Mutating a minibinder against an HTH iclR-type domain

The surface covered by the binder in this run belonged to an HTH iclR-type domain-containing protein, and took in part of a helix, the neighbouring strands and the loops beside them. The binder was a 90-residue minibinder.

Target sequence: MGKTKAPNKKIVKKIKKILADNPQGLWIREIARRSGISKSCIHVYLNEYMDNDVKEIVSIPGLVKLYKLKK

Starting binder sequence: SEEKEKEASSLKLLLKIAAKNKIPFDFDIKSLRKVLRRLGIKVKSVRSKKGNRGVMFKLPNEDPEYVFIEENDEPVVYADDVEVEVIEED

Here is the predicted structure of the unmutated complex.
Amino acid sequence: MGKTKAPNKKIVKKIKKILADNPQGLWIREIARRSGISKSCIHVYLNEYMDNDVKEIVSIPGLVKLYKLKK
Amino acid sequence: SEEKEKEASSLKLLLKIAAKNKIPFDFDIKSLRKVLRRLGIKVKSVRSKKGNRGVMFKLPNEDPEYVFIEENDEPVVYADDVEVEVIEED
């Protein structure tokens, strides 16, 4: 699932708000739960559309990744 | 060894966030066990009062002992806060 032409700005804004409210970081399942957006959609946004806005602060191969906003 | 130390610190941070904030998520018990083994952390197989399978383990540097029970949307918890039966020690 590669980049599309234009991500939905409302989705980007929603994810940014959730991450700004949680500076400790969140994983994809929790971002999905808080946003009401599907896990697969969150994955695409975090890794394809928002790679300049977010960073991965914890990565445990085979288990989980934690994301937070860049400053 | 720096990479293993970094991964263990990352796991410690994750467990603290999950336990402290009571954030539910599905840990795959096999995936968790694999990570713990990769890091050289001894794991005890446990069973909850409800009969669900779990793991109990202690991270290095005298961190608290954690329990993860394989059950939907349950966080990792501290071993002192839960009652479990040890089935097997690895």

All structures and outcomes here were computed rather than measured, with each effect judged by comparing predicted interfaces. In each round a script mutated the best design so far, the current lead. The first lead was the starting design, which the model could not place on the target with confidence.

Round 1 made L11H in the binder's first helix, and the predicted effect was weaker binding. A hydrophobic leucine gave way to a more polar ring, but neither version had a reliable position on the target, so no contact could explain the difference. The starting design stayed in the lead.

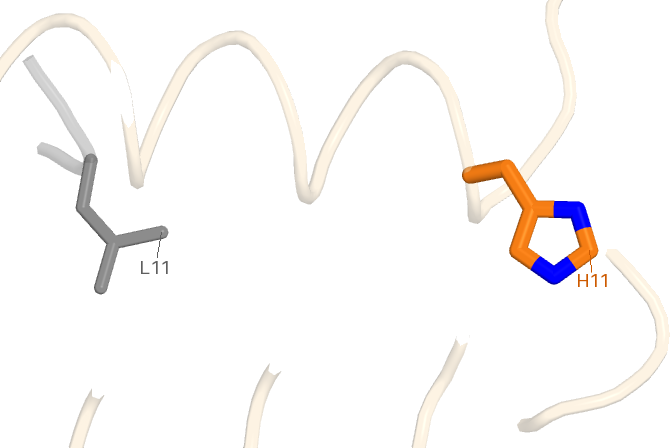
L11H, with the old binder laid onto the new pose and no target residue near enough to draw; close-ups show old side chains in gray, new ones in orange and target residues in blue. These views use one predicted model apiece and draw its polar contacts as dashes; a bond that most other predictions lack is treated as absent in the text.

Round 2 combined E7W, L14F and I17M, giving a binder modelled as looser than the current lead. The mutations all lay in the first helix, and two of them introduced bulky aromatic rings. The binding mode remained uncertain and no mutation could be singled out. The set was dropped.

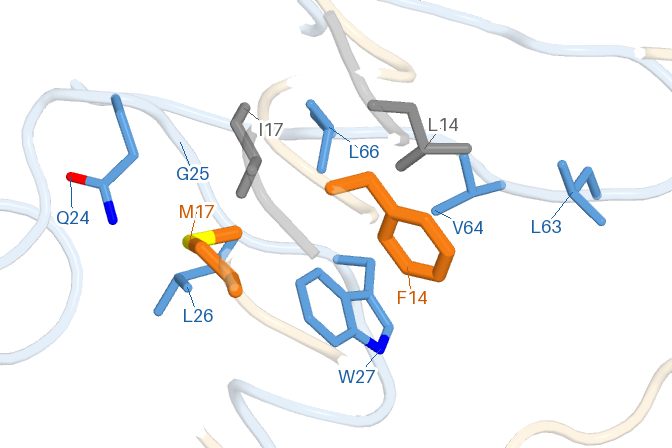
L14F and I17M, with target residues including Gln24, Trp27, Val64 and Leu66.

In round 3, E7P with L32H was expected to lower affinity. Proline tends to disrupt a helix, here the first, and histidine made a position in the second helix more polar. Either might have mattered, but there was still no dependable complex to inspect. Neither was kept.

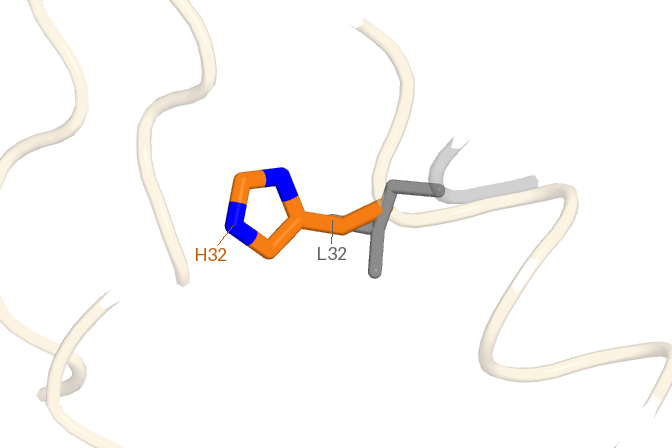
L32H, with the old binder laid onto the new pose and no target residue within drawing range.

When S10D was introduced in round 4, predicted binding improved. The binder now took up a confident position, with Asp10 of its first helix resting against Val58 on a target strand. Contact with a valine did not by itself explain a preference for aspartate, although a short carboxylate is well suited to meeting the backbone amides at a strand's edge. This design became the current lead.

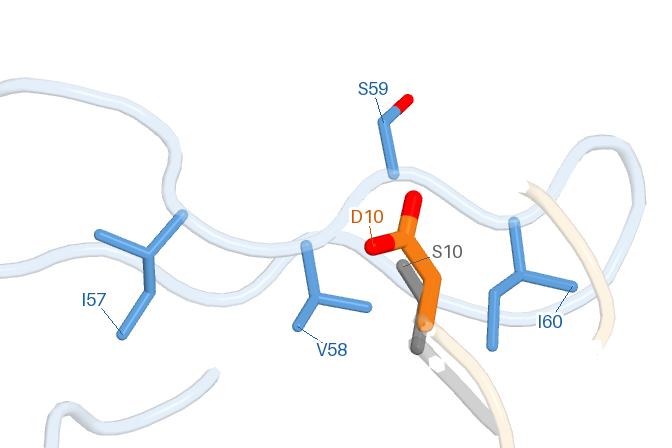
S10D beside target residues Ile57, Val58, Ser59 and Ile60.

Round 5 changed the same position with D10V, and the computed effect was weaker binding. Valine might have seemed the natural partner for the target's Val58, yet the model could no longer settle on a placement. With serine and valine both leaving the complex uncertain, the position appeared to need something beyond small size or hydrophobicity. Asp10 stayed.

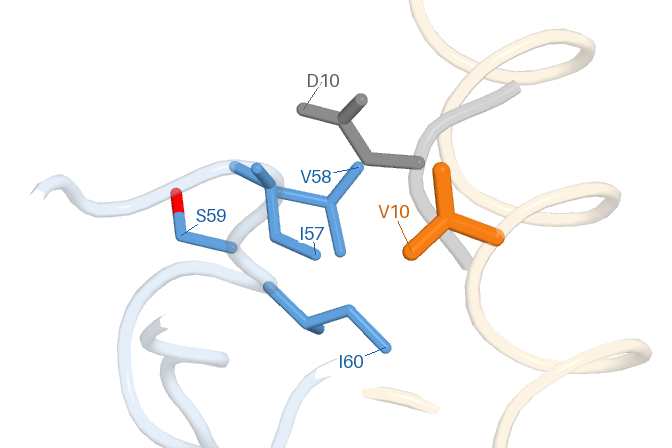
D10V with the target stretch from Ile57 to Ile60.

Round 6 paired P24R with D28L, and the variant was predicted to be far looser than the current lead. Both lay in the loop between the binder's first two helices, where Pro24 had only grazed the target's Trp27 and Glu30 and Asp28 had made no consistent contact. The well-defined binding mode disappeared. Losing a rigid proline or a polar aspartate may have changed the loop's shape, though the two could not be separated. Both were discarded.

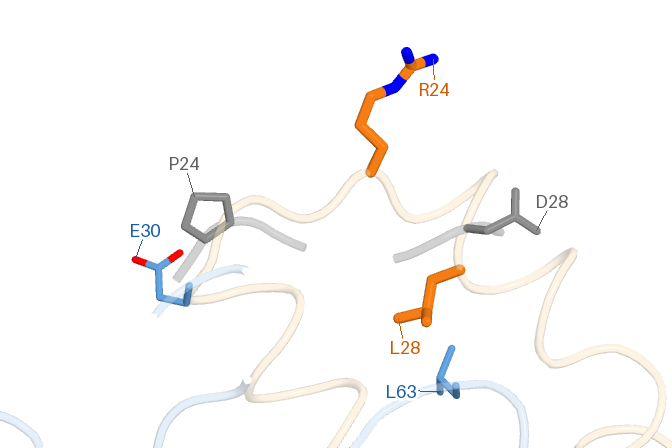
P24R and D28L, with the variant laid onto the earlier design's pose, near target Glu30 and Leu63.

In round 7, E3R with A8L was expected to raise affinity. Neither of these first-helix positions touched the target consistently, before or after. Elsewhere, the binder's Asp10 gained a hydrogen bond to the backbone of target Ser59, and binder Phe25 replaced Phe27 against the target's Trp27. The effect was presumably indirect, perhaps a change in how the helix sat, and could not be assigned to either mutation. Both went into the lead.

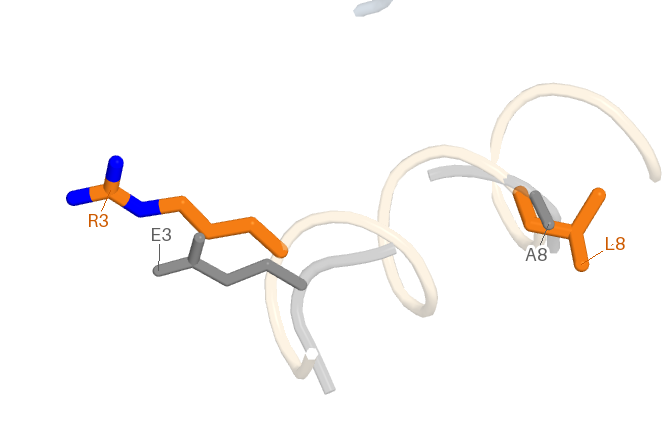
E3R and A8L, with no target residue close enough to be drawn.

When R38L was introduced in round 8, predicted binding declined. Arg38, in the binder's second helix, had hydrogen bonded to the backbone of Pro61 in a target loop. A proline backbone offers only a carbonyl for such a bond, and leucine has no side-chain donor to meet it. Leu38 found no stable contact, and the bond from binder Asp10 to target Ser59 was lost too. The lead kept its arginine.

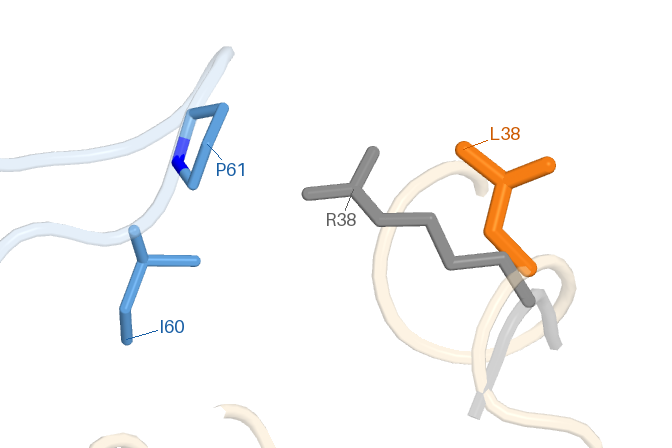
R38L near the target's Ile60 and Pro61.

Round 9 made L32Y in the second helix, and the predicted effect was weaker binding. Tyrosine lay against the target's Leu63 just as leucine had, and binder Phe27 even recovered its contact with target Trp27. The contacts therefore did not explain the outcome, although a broad ring with a hydroxyl may have fitted less comfortably than leucine. Leu32 was retained.

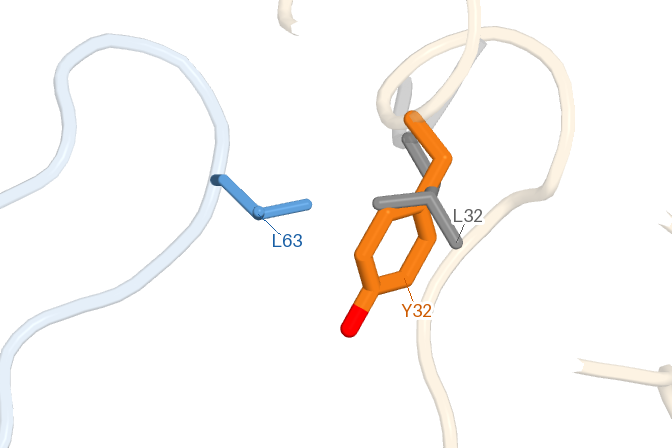
L32Y with the target's Leu63.

Round 10 tried R38M, and this binder was modelled as looser than the current lead. Methionine is long and flexible like arginine, but it formed neither the hydrogen bond to target Pro61 nor any other lasting contact. Binder Val35 also came away from target Leu63. Taken with R38L, this suggested that arginine's polar tip mattered and that a hydrophobic chain could not stand in for it. The mutation was dropped.

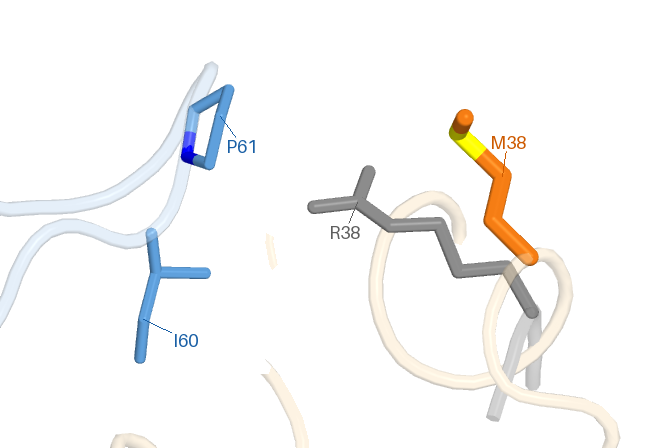
R38M beside target residues Ile60 and Pro61.

In round 11, I23M, E74G and I87L together were expected to raise affinity. In the loop between the helices, Ile23 had touched the target's Trp27 and Glu30, and the longer, unbranched Met23 reached Leu26 as well. Binder Ile17 gained contact with target Leu66, and binder Asp26 formed a hydrogen bond to target Trp27, against which Phe27 now took over from Phe25. Positions 74 and 87, in another loop and a strand, made no regular contact in either form. Met23 was thus the most plausible contributor, but it was never tested alone. All three were carried forward.

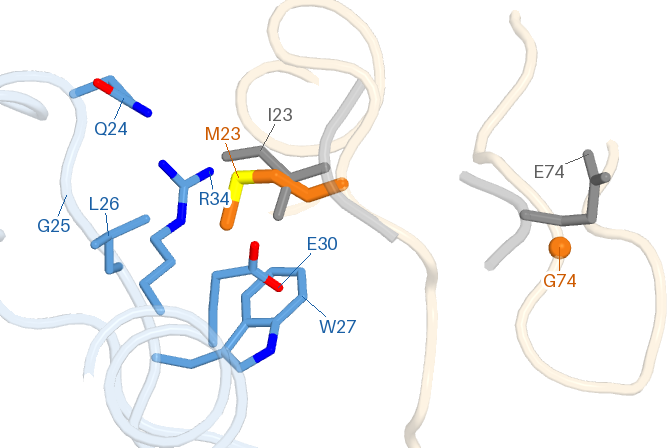
I23M and E74G, with target residues including Leu26, Trp27 and Glu30.

When F27L was introduced in round 12, predicted binding improved. Phe27, in the same binder loop, had sat against a hydrophobic patch formed by the target's Trp27, Leu63 and Val64. Leucine kept all of these partners, and binder Leu32, whose contact with Leu63 had lapsed, regained it. The smaller side chain probably filled the patch adequately while letting the second helix settle closer. This variant became the current lead.

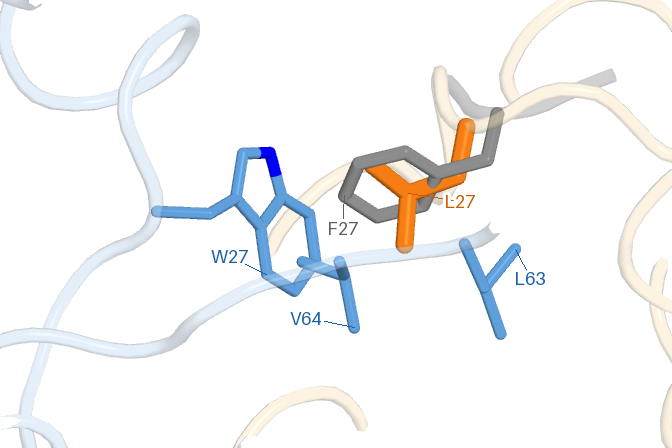
F27L among the target's Trp27, Leu63 and Val64.

Round 13 brought in A18V, F25L and L27M, whose predicted joint effect was weaker binding. Val18, in the first helix, touched the target's Trp27 as alanine had, but Leu25 lost the phenylalanine's glancing contact with it, and Met27 held only Leu63, letting go of Trp27 and Val64. Binder Met23 also left target Leu26 and binder Asp26 lost its hydrogen bond to Trp27, while binder Glu7 picked up target Pro61. The loop's reduced contact around the tryptophan probably explained the result, though no single mutation could be blamed. None was kept.

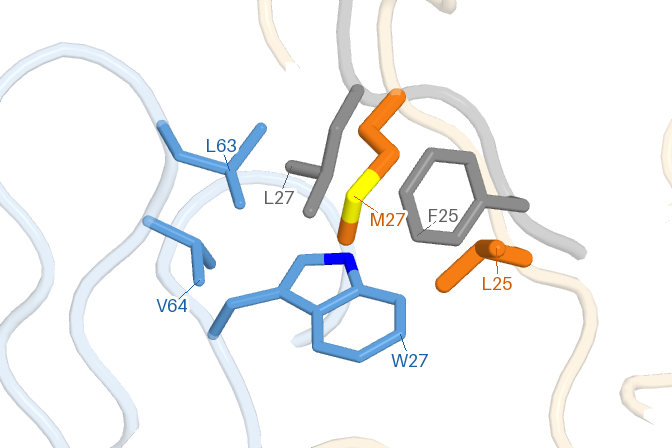
L27M and F25L, with target Trp27, Leu63 and Val64.

Round 14 combined D10M, L11I and L27W, leaving a binder computed to be far looser than the current lead. Asp10 had touched the target's Val58 and Ile60 and bonded to the Ser59 backbone, whereas Met10 kept only Ile60. Ile11 preserved leucine's contact with Ile60, and the new tryptophan met the same hydrophobic patch as Leu27. Binder Asn21 gained a hydrogen bond to target Gln24, but binder Glu7, Val35 and Arg38 lost their holds on Ile60, Leu63 and Pro61, respectively. The missing carboxylate and the bulkier ring were both plausible causes. The lead was unchanged.

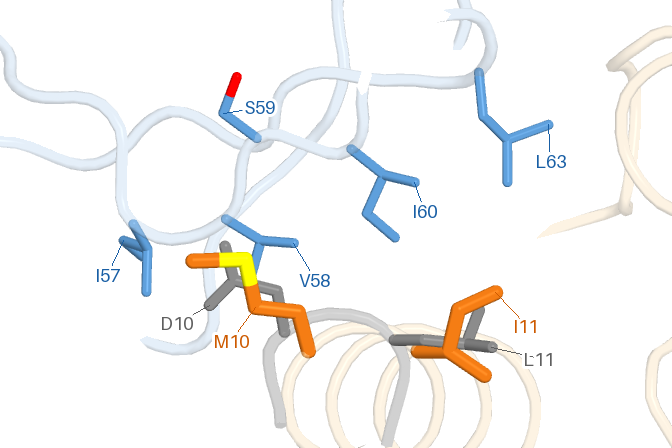
D10M and L11I, with target residues including Val58, Ser59 and Ile60.

In round 15, E7L was expected to lower affinity sharply. Leucine lay against the target's Ile60 as glutamate had, a seemingly good hydrophobic match. However, binder Asp10 and Arg38 lost their hydrogen bonds to the backbone of target Ser59 and Pro61. Glu7 may have helped position the helices so that those bonds could form, something its own contact did not reveal. It stayed in the lead.

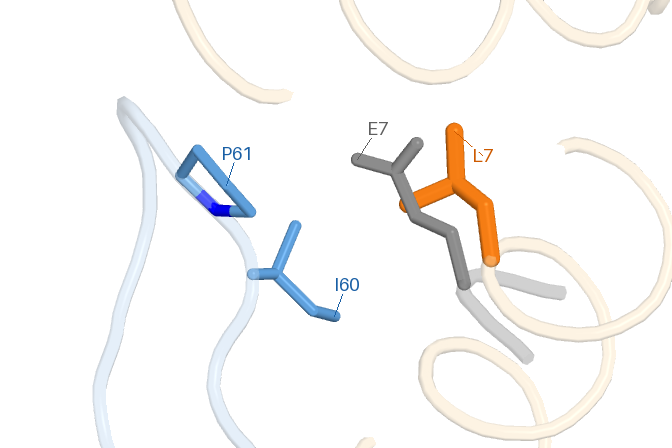
E7L next to the target's Ile60 and Pro61.

When D10Q and M23F were introduced in round 16, predicted binding declined steeply. Gln10 still touched target Val58 but lost Ile60 and the hydrogen bond to Ser59. Phe23 kept methionine's contacts with target Leu26 and Trp27 and also touched Glu30, which Met23 no longer did in the lead. The losses pointed to position 10, where a longer, neutral side chain apparently could not imitate aspartate, though the phenylalanine may have contributed. Both were set aside.

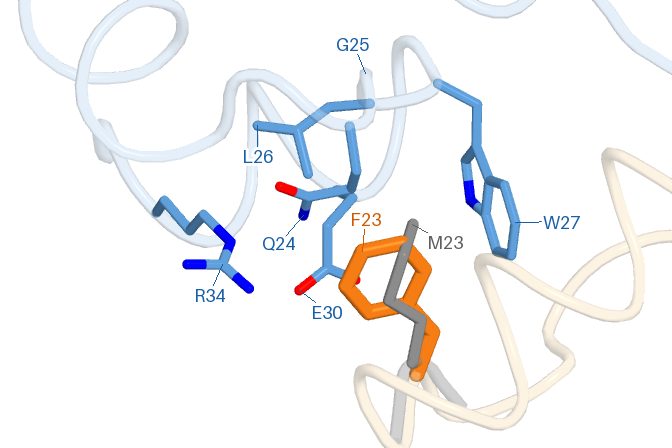
M23F with target residues including Leu26, Trp27 and Glu30.

Round 17 paired L27Y with L32K, and the predicted effect was much weaker binding. Tyr27 had no persistent contact with the target's Trp27, Leu63 and Val64 patch, while Lys32 still touched Leu63 but brought a charge to a hydrophobic spot. The binder seemed to shift, with its Pro24 meeting target Arg33 and its Val35 meeting Gly62. Its Glu7 and Leu14 left Ile60, and Asp10 lost its bond to Ser59. Added polarity at either mutated position could have been responsible, and neither mutation was kept.

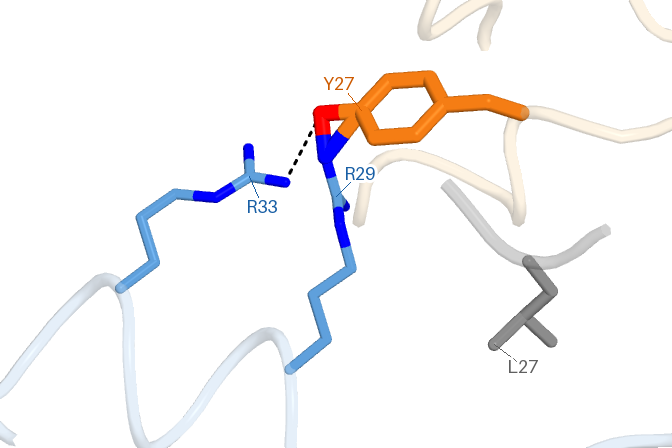
L27Y, with the old binder laid onto the new pose, and target Arg29 and Arg33.

The best design overall came from round 12 and carried E3R, A8L, S10D, I23M, F27L, E74G and I87L. It had a confidently modelled interface and was predicted to bind far better than the start.

Final binder sequence: SERKEKELSDLKLLLKIAAKNKMPFDLDIKSLRKVLRRLGIKVKSVRSKKGNRGVMFKLPNEDPEYVFIEENDGPVVYADDVEVEVLEED

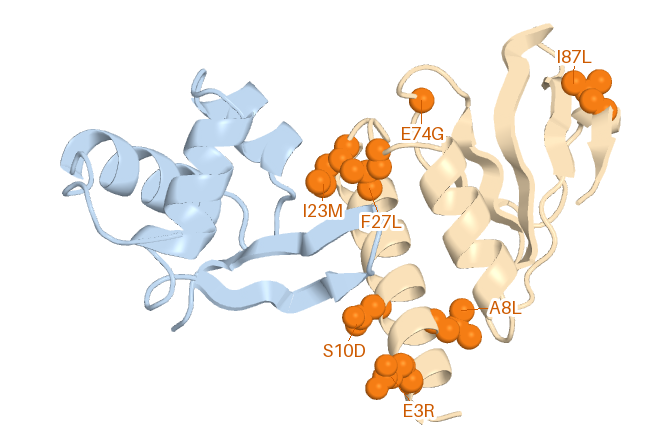
The whole final complex, with the target in pale blue, the binder in pale orange and side chains that differ from the start as orange spheres.

For this target, the predictions favored a hydrophobic centre held in place by polar contacts. The binder's first helix covered the target's Val58 and Ile60 with Leu11, Leu13 and Leu14, then reached Gln24, Trp27 and Leu66 through Ile17, Ala18 and Asn21. In the loop, Met23 lay on target Leu26 and Trp27, and leucine was the preferred side chain at position 27, against Trp27, Leu63 and Val64. Binder Leu32 and Val35 added aliphatic cover over Leu63.

Around that centre, the predictions favored a short carboxylate at binder position 10 for the Ser59 backbone, arginine at 38 for the Pro61 backbone, and glutamate at 7 beside Ile60. Binder Asp26 bonded to target Trp27 and formed salt bridges with Arg29 and Arg33, and binder Ser31 bonded to the Gly62 backbone, although neither was varied. The changes to avoid were hydrophobic replacements at 7, 10 and 38, aromatic rings at 27 and 32 and, on the less certain evidence of combined mutations, a charge at 32 or a reworking of Pro24 and Asp28.